Designing a minibinder for lumazine synthase

A helical arginine on 6,7-dimethyl-8-ribityllumazine synthase from Pyrobaculum aerophilum offers a binder both a charged tip and a long stem to pack against. It belongs to a mostly helical site, which a 93-residue minibinder meets with its strands and loops. All structures and outcomes here are computed predictions, and none comes from an experiment.

Target sequence: MVRLAIVVAEFNYDITQLMLQKAVEHAKFLGAEITYIVKTPGVYDIPMILKELVAKEEVDAVATLGAVIQGATKHDELVATQAARKILDIAVESGKPITLGIIGHGANRIQALERVEEYARRAVEAAVKMARRKKALREAKYNGSTVYID

Starting binder: SPADNGDEWTIFIYVTKDRYDPSDPTQVFLFIYRDNELQVFLEMRPEELIPIAEAALRELGFSDDDIRTVLDRGREHLADQSGHYRVLAVRIN

The two are predicted to dock like this:
């Protein structure tokens, strides 16, 4: 059973609260156990929390949820981009999957609301699948024929 | 009317239910924005939408005609049974 943590930014919480609800629904459907749900003030606060979460034995993967919509300052957009890059670095450095369910800065509010379920579901699904596939790959043995991990 | 000073108001009605559990009740969220600033954010049951939205719009000072427009669109939106979630946007300016 994959032990999943979810990190959700409070910036645009009208949107991200709905994302969290859909993420929890999908994690339950996949049979994942949610061990932590952490709220951060903004998307750019996520990497600091990730460093703490990936150190925990009871966390196999993390899904991150956020929204940066049209009307955000140039500063907010640039920092969100840097946060996403740092999130990927932490995933690779820790060896634990961390996925990005972050609605991007080009979306208006209608588009963001329409993308809530897809982005939240995809982030959770990818986190859970990567945790399973990473374990399967670690346990796999090459014997001269192609091994498929799925 | 709050829209008379050139502000753009957008009312979103988001209807959703659990994709995987048909026994979970349908949820309705009401969002009211003034120029992209959130003014009202409420969760309710479908049967509560009309009275709550009416009360919220009256408290904000909208005209009877604007309120009627939003409520009529909201009734149609609630009656639509398609999909797991639906979002309606109504602009008043």
């Amino acid at each position: 059973m994959v032990r999943l943590a979810i990190v959700v930014a409070e910036f645009n919480y009208d949107i991200t609260q709905l994302m969290l609800q859909k993420a929890v629904e999908h994690a339950k459907f996949l049979g994942a156990e949610i061990t932590y749900i952490v709220k951060t003030p903004g998307v750019y606060d996520i990497p600091m929390i990730l460093k703490e979460l990936v150190a925990k034995e009871e966390v196999d993967a993390v899904a991150t949820l956020g929204a940066v919509i049209q009307g955000a300052t140039k500063h907010d957009e640039l920092v969100a981009t840097q946060a996403a890059r740092k999130i990927l670095d932490i995933a690779v450095e820790s060896g634990k999957p961390i996925t990005l369910g972050i609605i991007g800065h080009g979306a208006n509010r209608i588009q963001a609301l329409e993308r809530v379920e897809e982005y939240a579901r995809r982030a959770v699904e990818a986190a859970v699948k990567m945790a399973r596939r990473k374990k399967a790959l670690r346990e796999a043995k090459y014997n001269g024929s192609t091994v498929y991990i799925d | 009317s709050p829209a008379d000073n050139g502000d753009e108001w957008t009312i979103f009605i988001y209807v959703t239910k659990d994709r995987y559990d048909p026994s979970d009740p349908t949820q309705v969220f009401l969002f009211i924005y003034r120029d992209n600033e959130l003014q009202v954010f409420l969760e309710m049951r479908p049967e509560e939408l009309i009275p709550i939205a009416e009360a919220a719009l009256r408290e904000l000072g909208f005209s009877d005609d604007d309120i009627r427009t939003v409520l009529d669109r909201g009734r149609e939106h609630l009656a639509d049974q398609s999909g797991h979630y639906r979002v309606l946007a109504v602009r008043i300016n």

Each candidate mutates the running best, initially the starting binder, and is compared with it.

What does T16V do? Binder T16, on the first strand, hydrogen-bonds to target K22.

Result: Predicted binding is reduced, and the binder cannot be placed reliably. Valine is similar in size but lacks the hydroxyl, suggesting that the hydrogen bond matters.

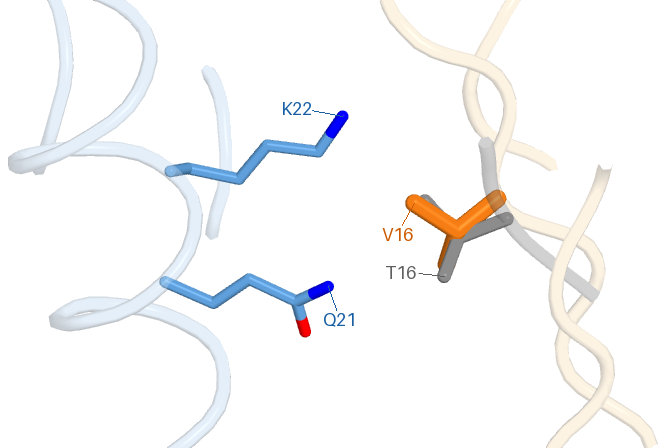
T16V is shown near target Q21 and K22, with the old side chain gray, the new one orange and target residues blue. Throughout, dashed lines are the polar contacts of just the one model drawn; the text counts only contacts that most of the models share.

How does Q27E/F29Y fare? On the second strand, binder Q27 hydrogen-bonds to target Q21, and binder F29 rests against target L18.

Result: Computed binding goes down. No dependable pose emerges, and the effects of the added charge and the added hydroxyl cannot be separated.

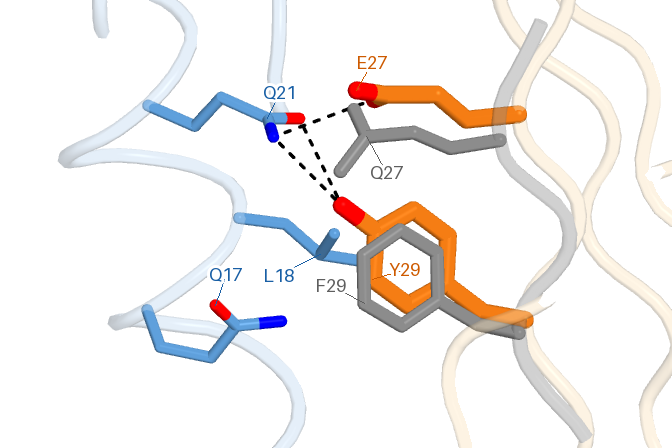
Q27E/F29Y is shown with target Q17, L18 and Q21.

What happens with Y20K? Binder loop residue Y20 lies against target E25, H26 and F29 and hydrogen-bonds to that histidine.

Result: The mutation is predicted to weaken binding greatly. Its pose is uncertain, but a flexible lysine probably cannot replace a flat ring against these aromatic residues.

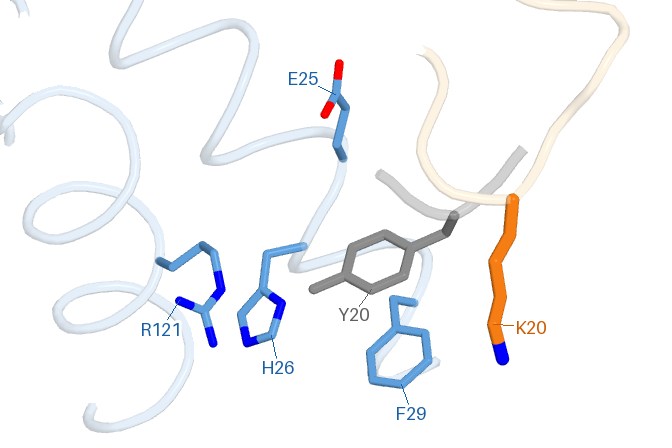
Y20K is overlaid on the earlier design's pose beside target E25, H26, F29 and R121.

What follows from T10D/D18N? Binder T10, on the first strand, has no consistent target contact, while loop residue D18 touches the similarly charged target E25.

Result: Predicted binding is improved, and this becomes the running best. Binder N18 still touches target E25, and binder D10 makes no lasting contact. Binder T16 gains packing against target K22, while binder Y33 loses its hydrogen bond to target R109. Relief of charge repulsion is plausible, though neither mutation is tested alone.

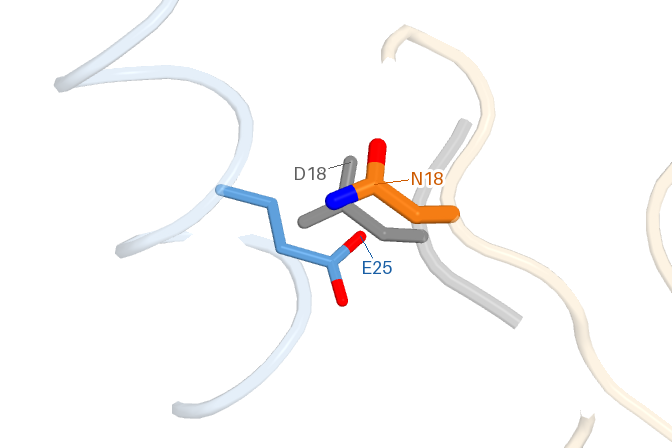
D18N is shown beside target E25.

How does F12D affect the interface? Binder F12, on the first strand, packs against target R109, I110 and L113.

Result: Computed binding goes down sharply. Binder D12 and D10 both form salt bridges with target R109, but position 12 loses its nonpolar contacts. Placing a charge beside target I110 and L113 probably costs more than the bridges return.

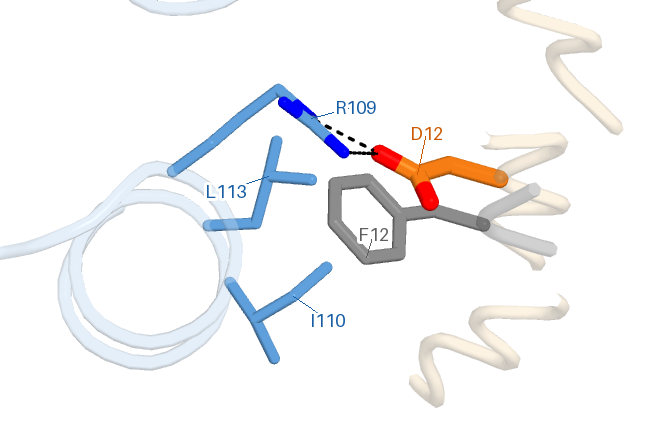
F12D is shown with target R109, I110 and L113.

What about F12W, which enlarges the ring lying against target R109, I110 and L113?

Result: This candidate is predicted to bind more weakly. Tryptophan touches the same residues, but binder N36 loses its backbone hydrogen bond to target R109. The extra bulk may hold the surfaces apart.

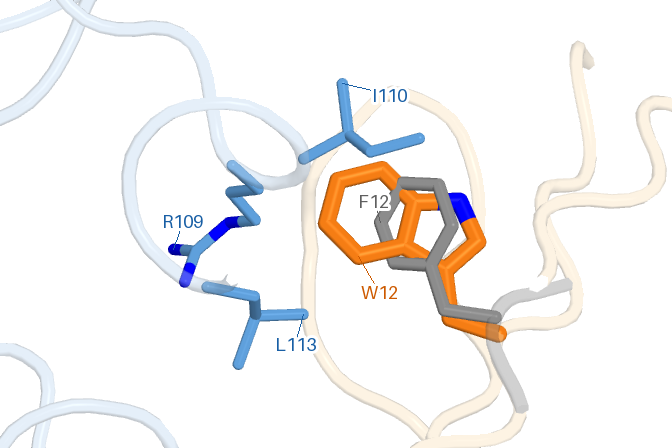
F12W appears beside target R109, I110 and L113.

What does T16N/Y20W do? Binder T16 packs against and hydrogen-bonds to target K22. Binder Y20 contacts target E25, H26 and F29, here with hydrogen bonds to H26 and R121.

Result: The predicted effect is strongly negative. Binder N16 hydrogen-bonds to target Q21 and K22, while binder W20 keeps only the contact with target F29. A poorly fitting tryptophan is plausible, but either mutation could contribute.

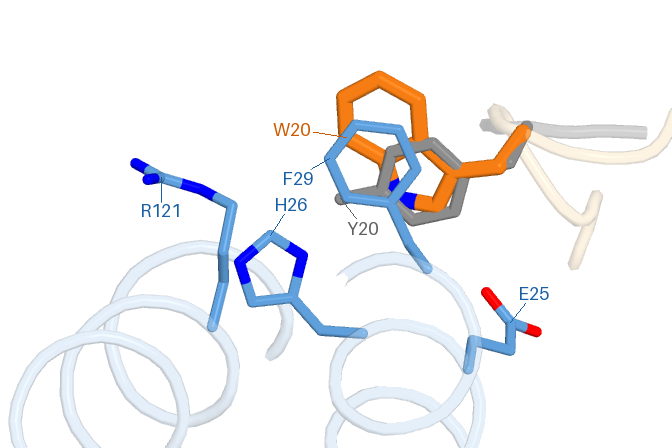
Y20W is shown with target E25, H26, F29 and R121.

How does F12A fare? It removes the binder ring that meets target R109, I110 and L113.

Result: The mutation is predicted to strengthen binding greatly and joins the running best. Alanine only grazes target I110 and L113, but binder Y33 now reaches I110, and binder N36 hydrogen-bonds to the backbone of target Q70. A small, uncharged residue may let its neighbors settle closer, which would also fit the tryptophan and aspartate results.

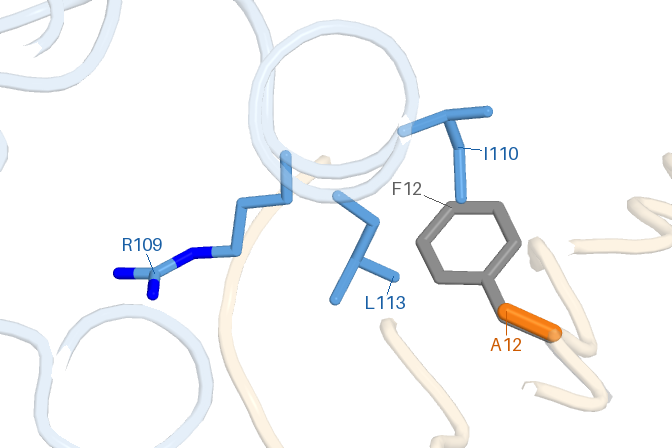
F12A is drawn with target R109, I110 and L113.

What happens with F29L? Binder F29 sits against target L18.

Result: Predicted binding is reduced. Leucine keeps that contact, but binder F41 no longer packs against target D14. The ring may help position the neighboring strand.

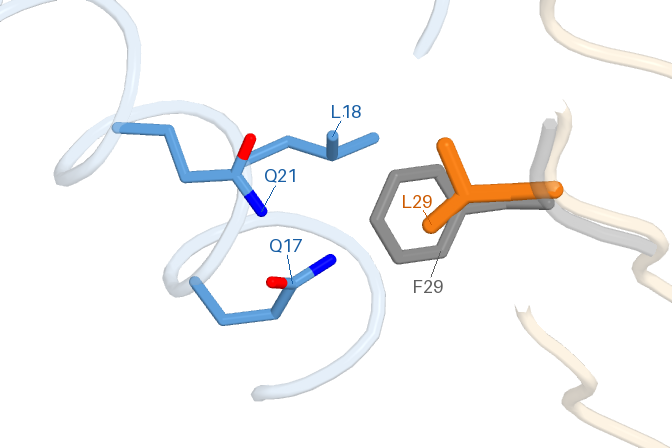
Binder F29L is shown with target Q17, L18 and Q21.

What is the effect of N36L? Binder loop residue N36 hydrogen-bonds to the backbones of target Q70 and R109, and its own backbone also bonds to R109.

Result: Computed binding goes down steeply. Only the bond from the binder's backbone survives. The likely cause is that leucine's side chain cannot form hydrogen bonds.

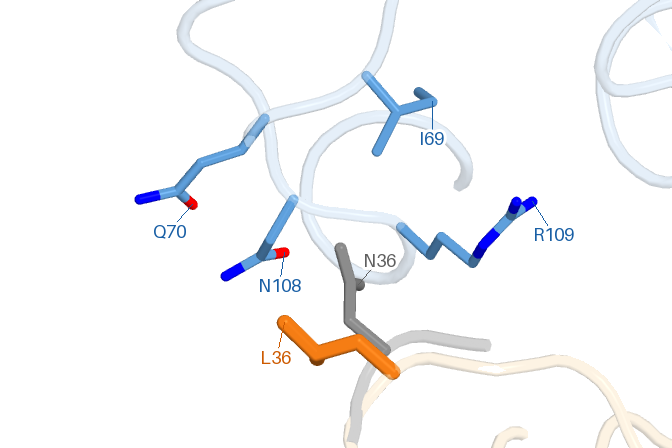
N36L is shown among target I69, Q70, N108 and R109.

How does F29L/E37V compare? Binder F29 touches target L18, and binder E37, on the third strand, forms a salt bridge with target R109.

Result: The pair is predicted to weaken binding. Leucine still meets target L18, while valine has no steady partner. Because F29L is unfavorable alone, the cost of losing the salt bridge is unclear.

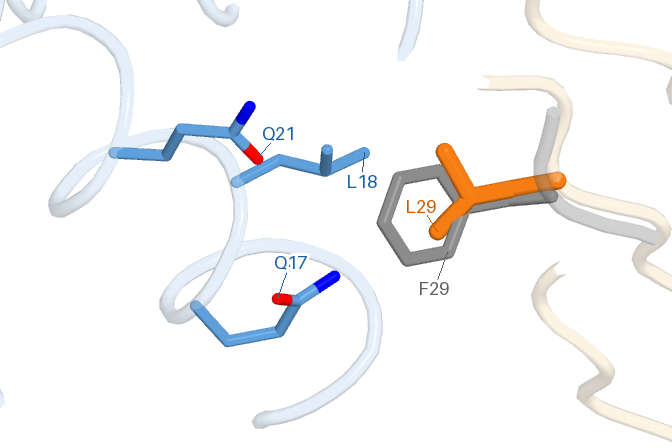
Binder F29L appears beside target Q17, L18 and Q21.

What does N36D do? It puts a charge on the binder side chain that bonds to the backbones of target Q70 and R109.

Result: Predicted binding is essentially unchanged, and the running best keeps asparagine. Aspartate loses the bond to target Q70, but retains those to R109 and packs against target N108 and R109. Its similar shape and polarity seem sufficient.

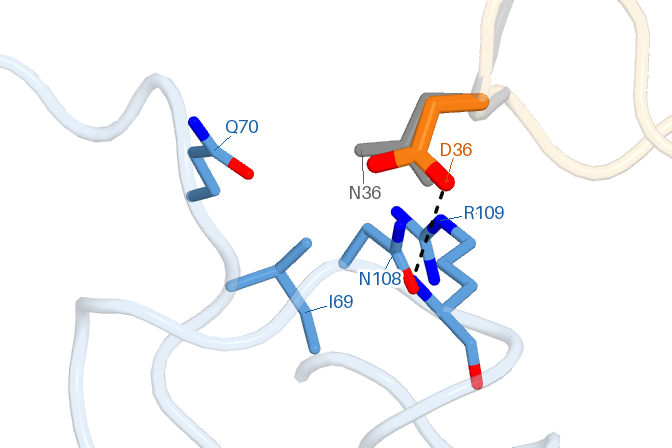
N36D is drawn with target I69, Q70, N108 and R109.

And N36Y, which puts a ring in place of the amide bonded to target Q70 and R109?

Result: The predicted effect is negative. Only the binder's backbone bond to target R109 remains. Tyrosine's hydroxyl probably lies too far out to replace the short amide.

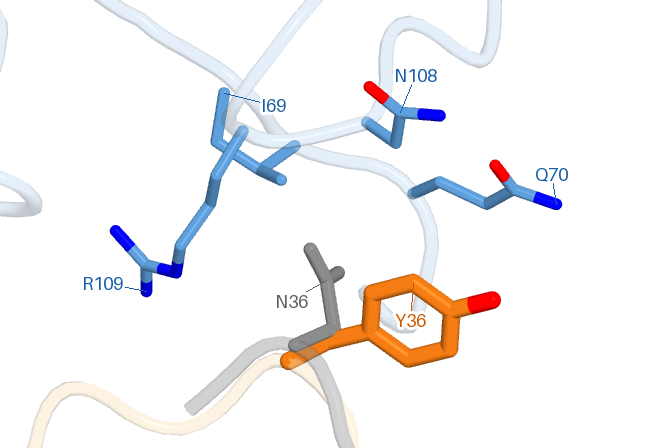
N36Y appears with target I69, Q70, N108 and R109.

What follows from D10F/Y20I? In the running best, binder D10 touches target I110, while binder Y20 meets target E25, H26 and F29.

Result: This candidate is predicted to bind far more weakly. Phenylalanine keeps the contact with target I110, but isoleucine loses both packing and hydrogen bonding with target H26. Binder Y14 also leaves target L113, and binder R19 loses its salt bridge to target E117. The loop may have shifted, though neither mutation is isolated.

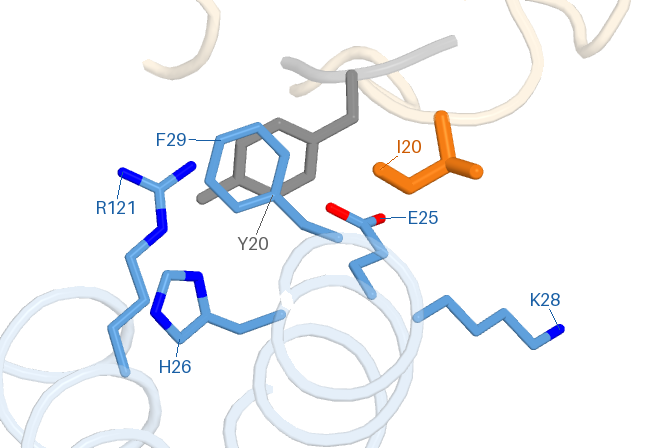
Y20I is shown with target E25, H26, K28, F29 and R121.

How does D10G/N36T fare? Binder D10 rests on target I110, and binder N36 bonds to target Q70 and R109.

Result: Predicted binding is greatly reduced. Binder G10 and Y33 both lack the earlier packing with target I110, and threonine keeps just the backbone bond to target R109. A more flexible strand and lost side-chain hydrogen bonds could both contribute.

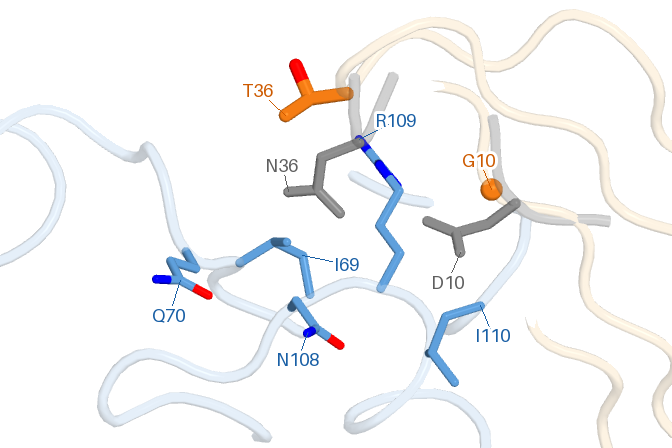
D10G/N36T is shown with target I69, Q70, N108, R109 and I110.

What happens with Y20I/F31I? Binder Y20 contacts target E25, H26 and F29, while binder F31, on the second strand, spans target D14, L18 and L113.

Result: Computed binding goes down. Binder I20 reaches only target F29, and binder I31 only target L113, which binder Y14 no longer touches. The isoleucines probably cover less surface than the rings, but their separate effects are unknown.

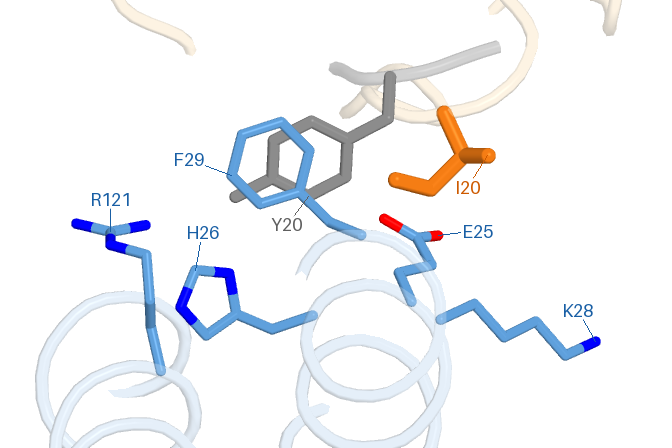
Y20I appears beside target E25, H26, K28, F29 and R121.

What is the effect of A12E/R86D? Binder A12 lightly brushes target I110 and L113, and binder R86, on the fourth strand, has no regular target contact.

Result: The pair is predicted to weaken binding severely, leaving no trustworthy pose. An acid at position 12 recalls F12D, although the charge reversal at 86 may also matter.

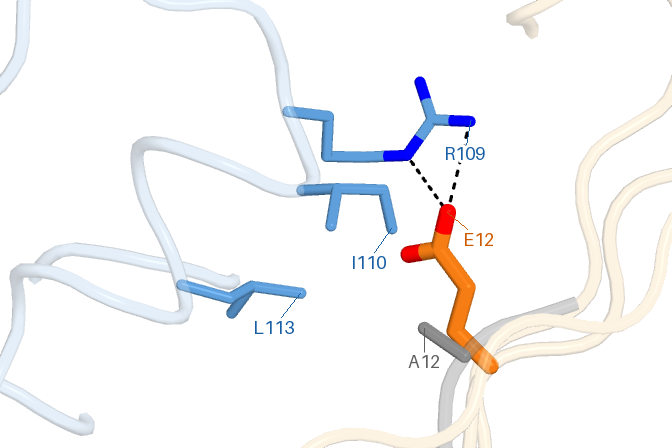
A12E is shown with target R109, I110 and L113.

What does Y14V do? Binder Y14, on the first strand, lies against target L18 and L113.

Result: Computed binding goes up, making this the running best. Valine keeps only the contact with target L113, while binder Y85 gains one with target V116. Valine suits strands, and its smaller size may let the sheet sit closer.

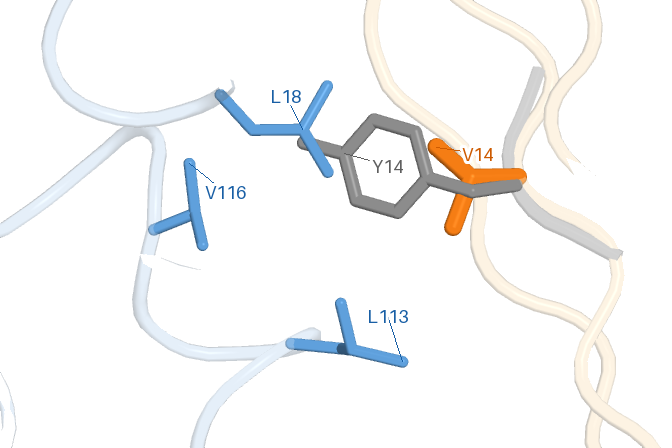
Y14V is shown with target L18, L113 and V116.

The best design overall carries T10D/F12A/Y14V/D18N and is predicted to bind far more tightly than the start.

Final binder: SPADNGDEWDIAIVVTKNRYDPSDPTQVFLFIYRDNELQVFLEMRPEELIPIAEAALRELGFSDDDIRTVLDRGREHLADQSGHYRVLAVRIN

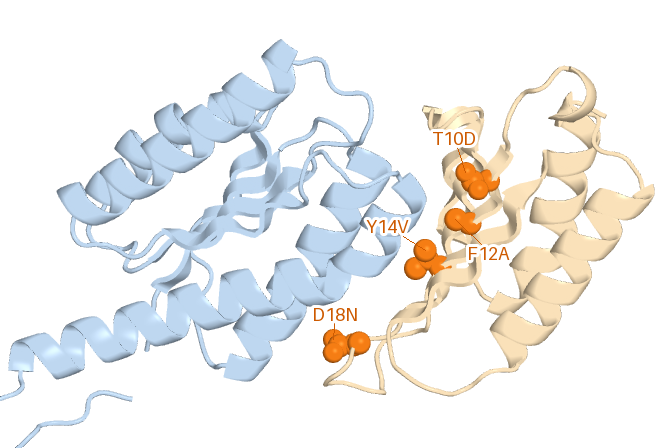
The final complex shows the target in pale blue and the binder in pale orange, with side chains that differ from the start as orange spheres.

Against the nonpolar target residues L18, I110 and L113, the predictions favor small, uncharged side chains on the binder's first strand, A12 and V14, beside aromatic ones on the second, F29, F31 and Y33. Binder Y85, V87 and A89 extend this packing, though they are never varied.

Around that patch, the predictions favor binder T16 for hydrogen bonding to target K22, binder Y20 against target H26 and F29, and asparagine or aspartate at binder position 36 beside target R109. Neutral binder N18, near target E25, is favored together with binder D10. Binder R19 and E37 supply salt bridges to target E117 and R109, respectively. On the binder, the predictions argue against bulk or negative charge at 12, valine at 16, leucine at 29, nonpolar or large side chains at 36, and giving up the tyrosine at 20.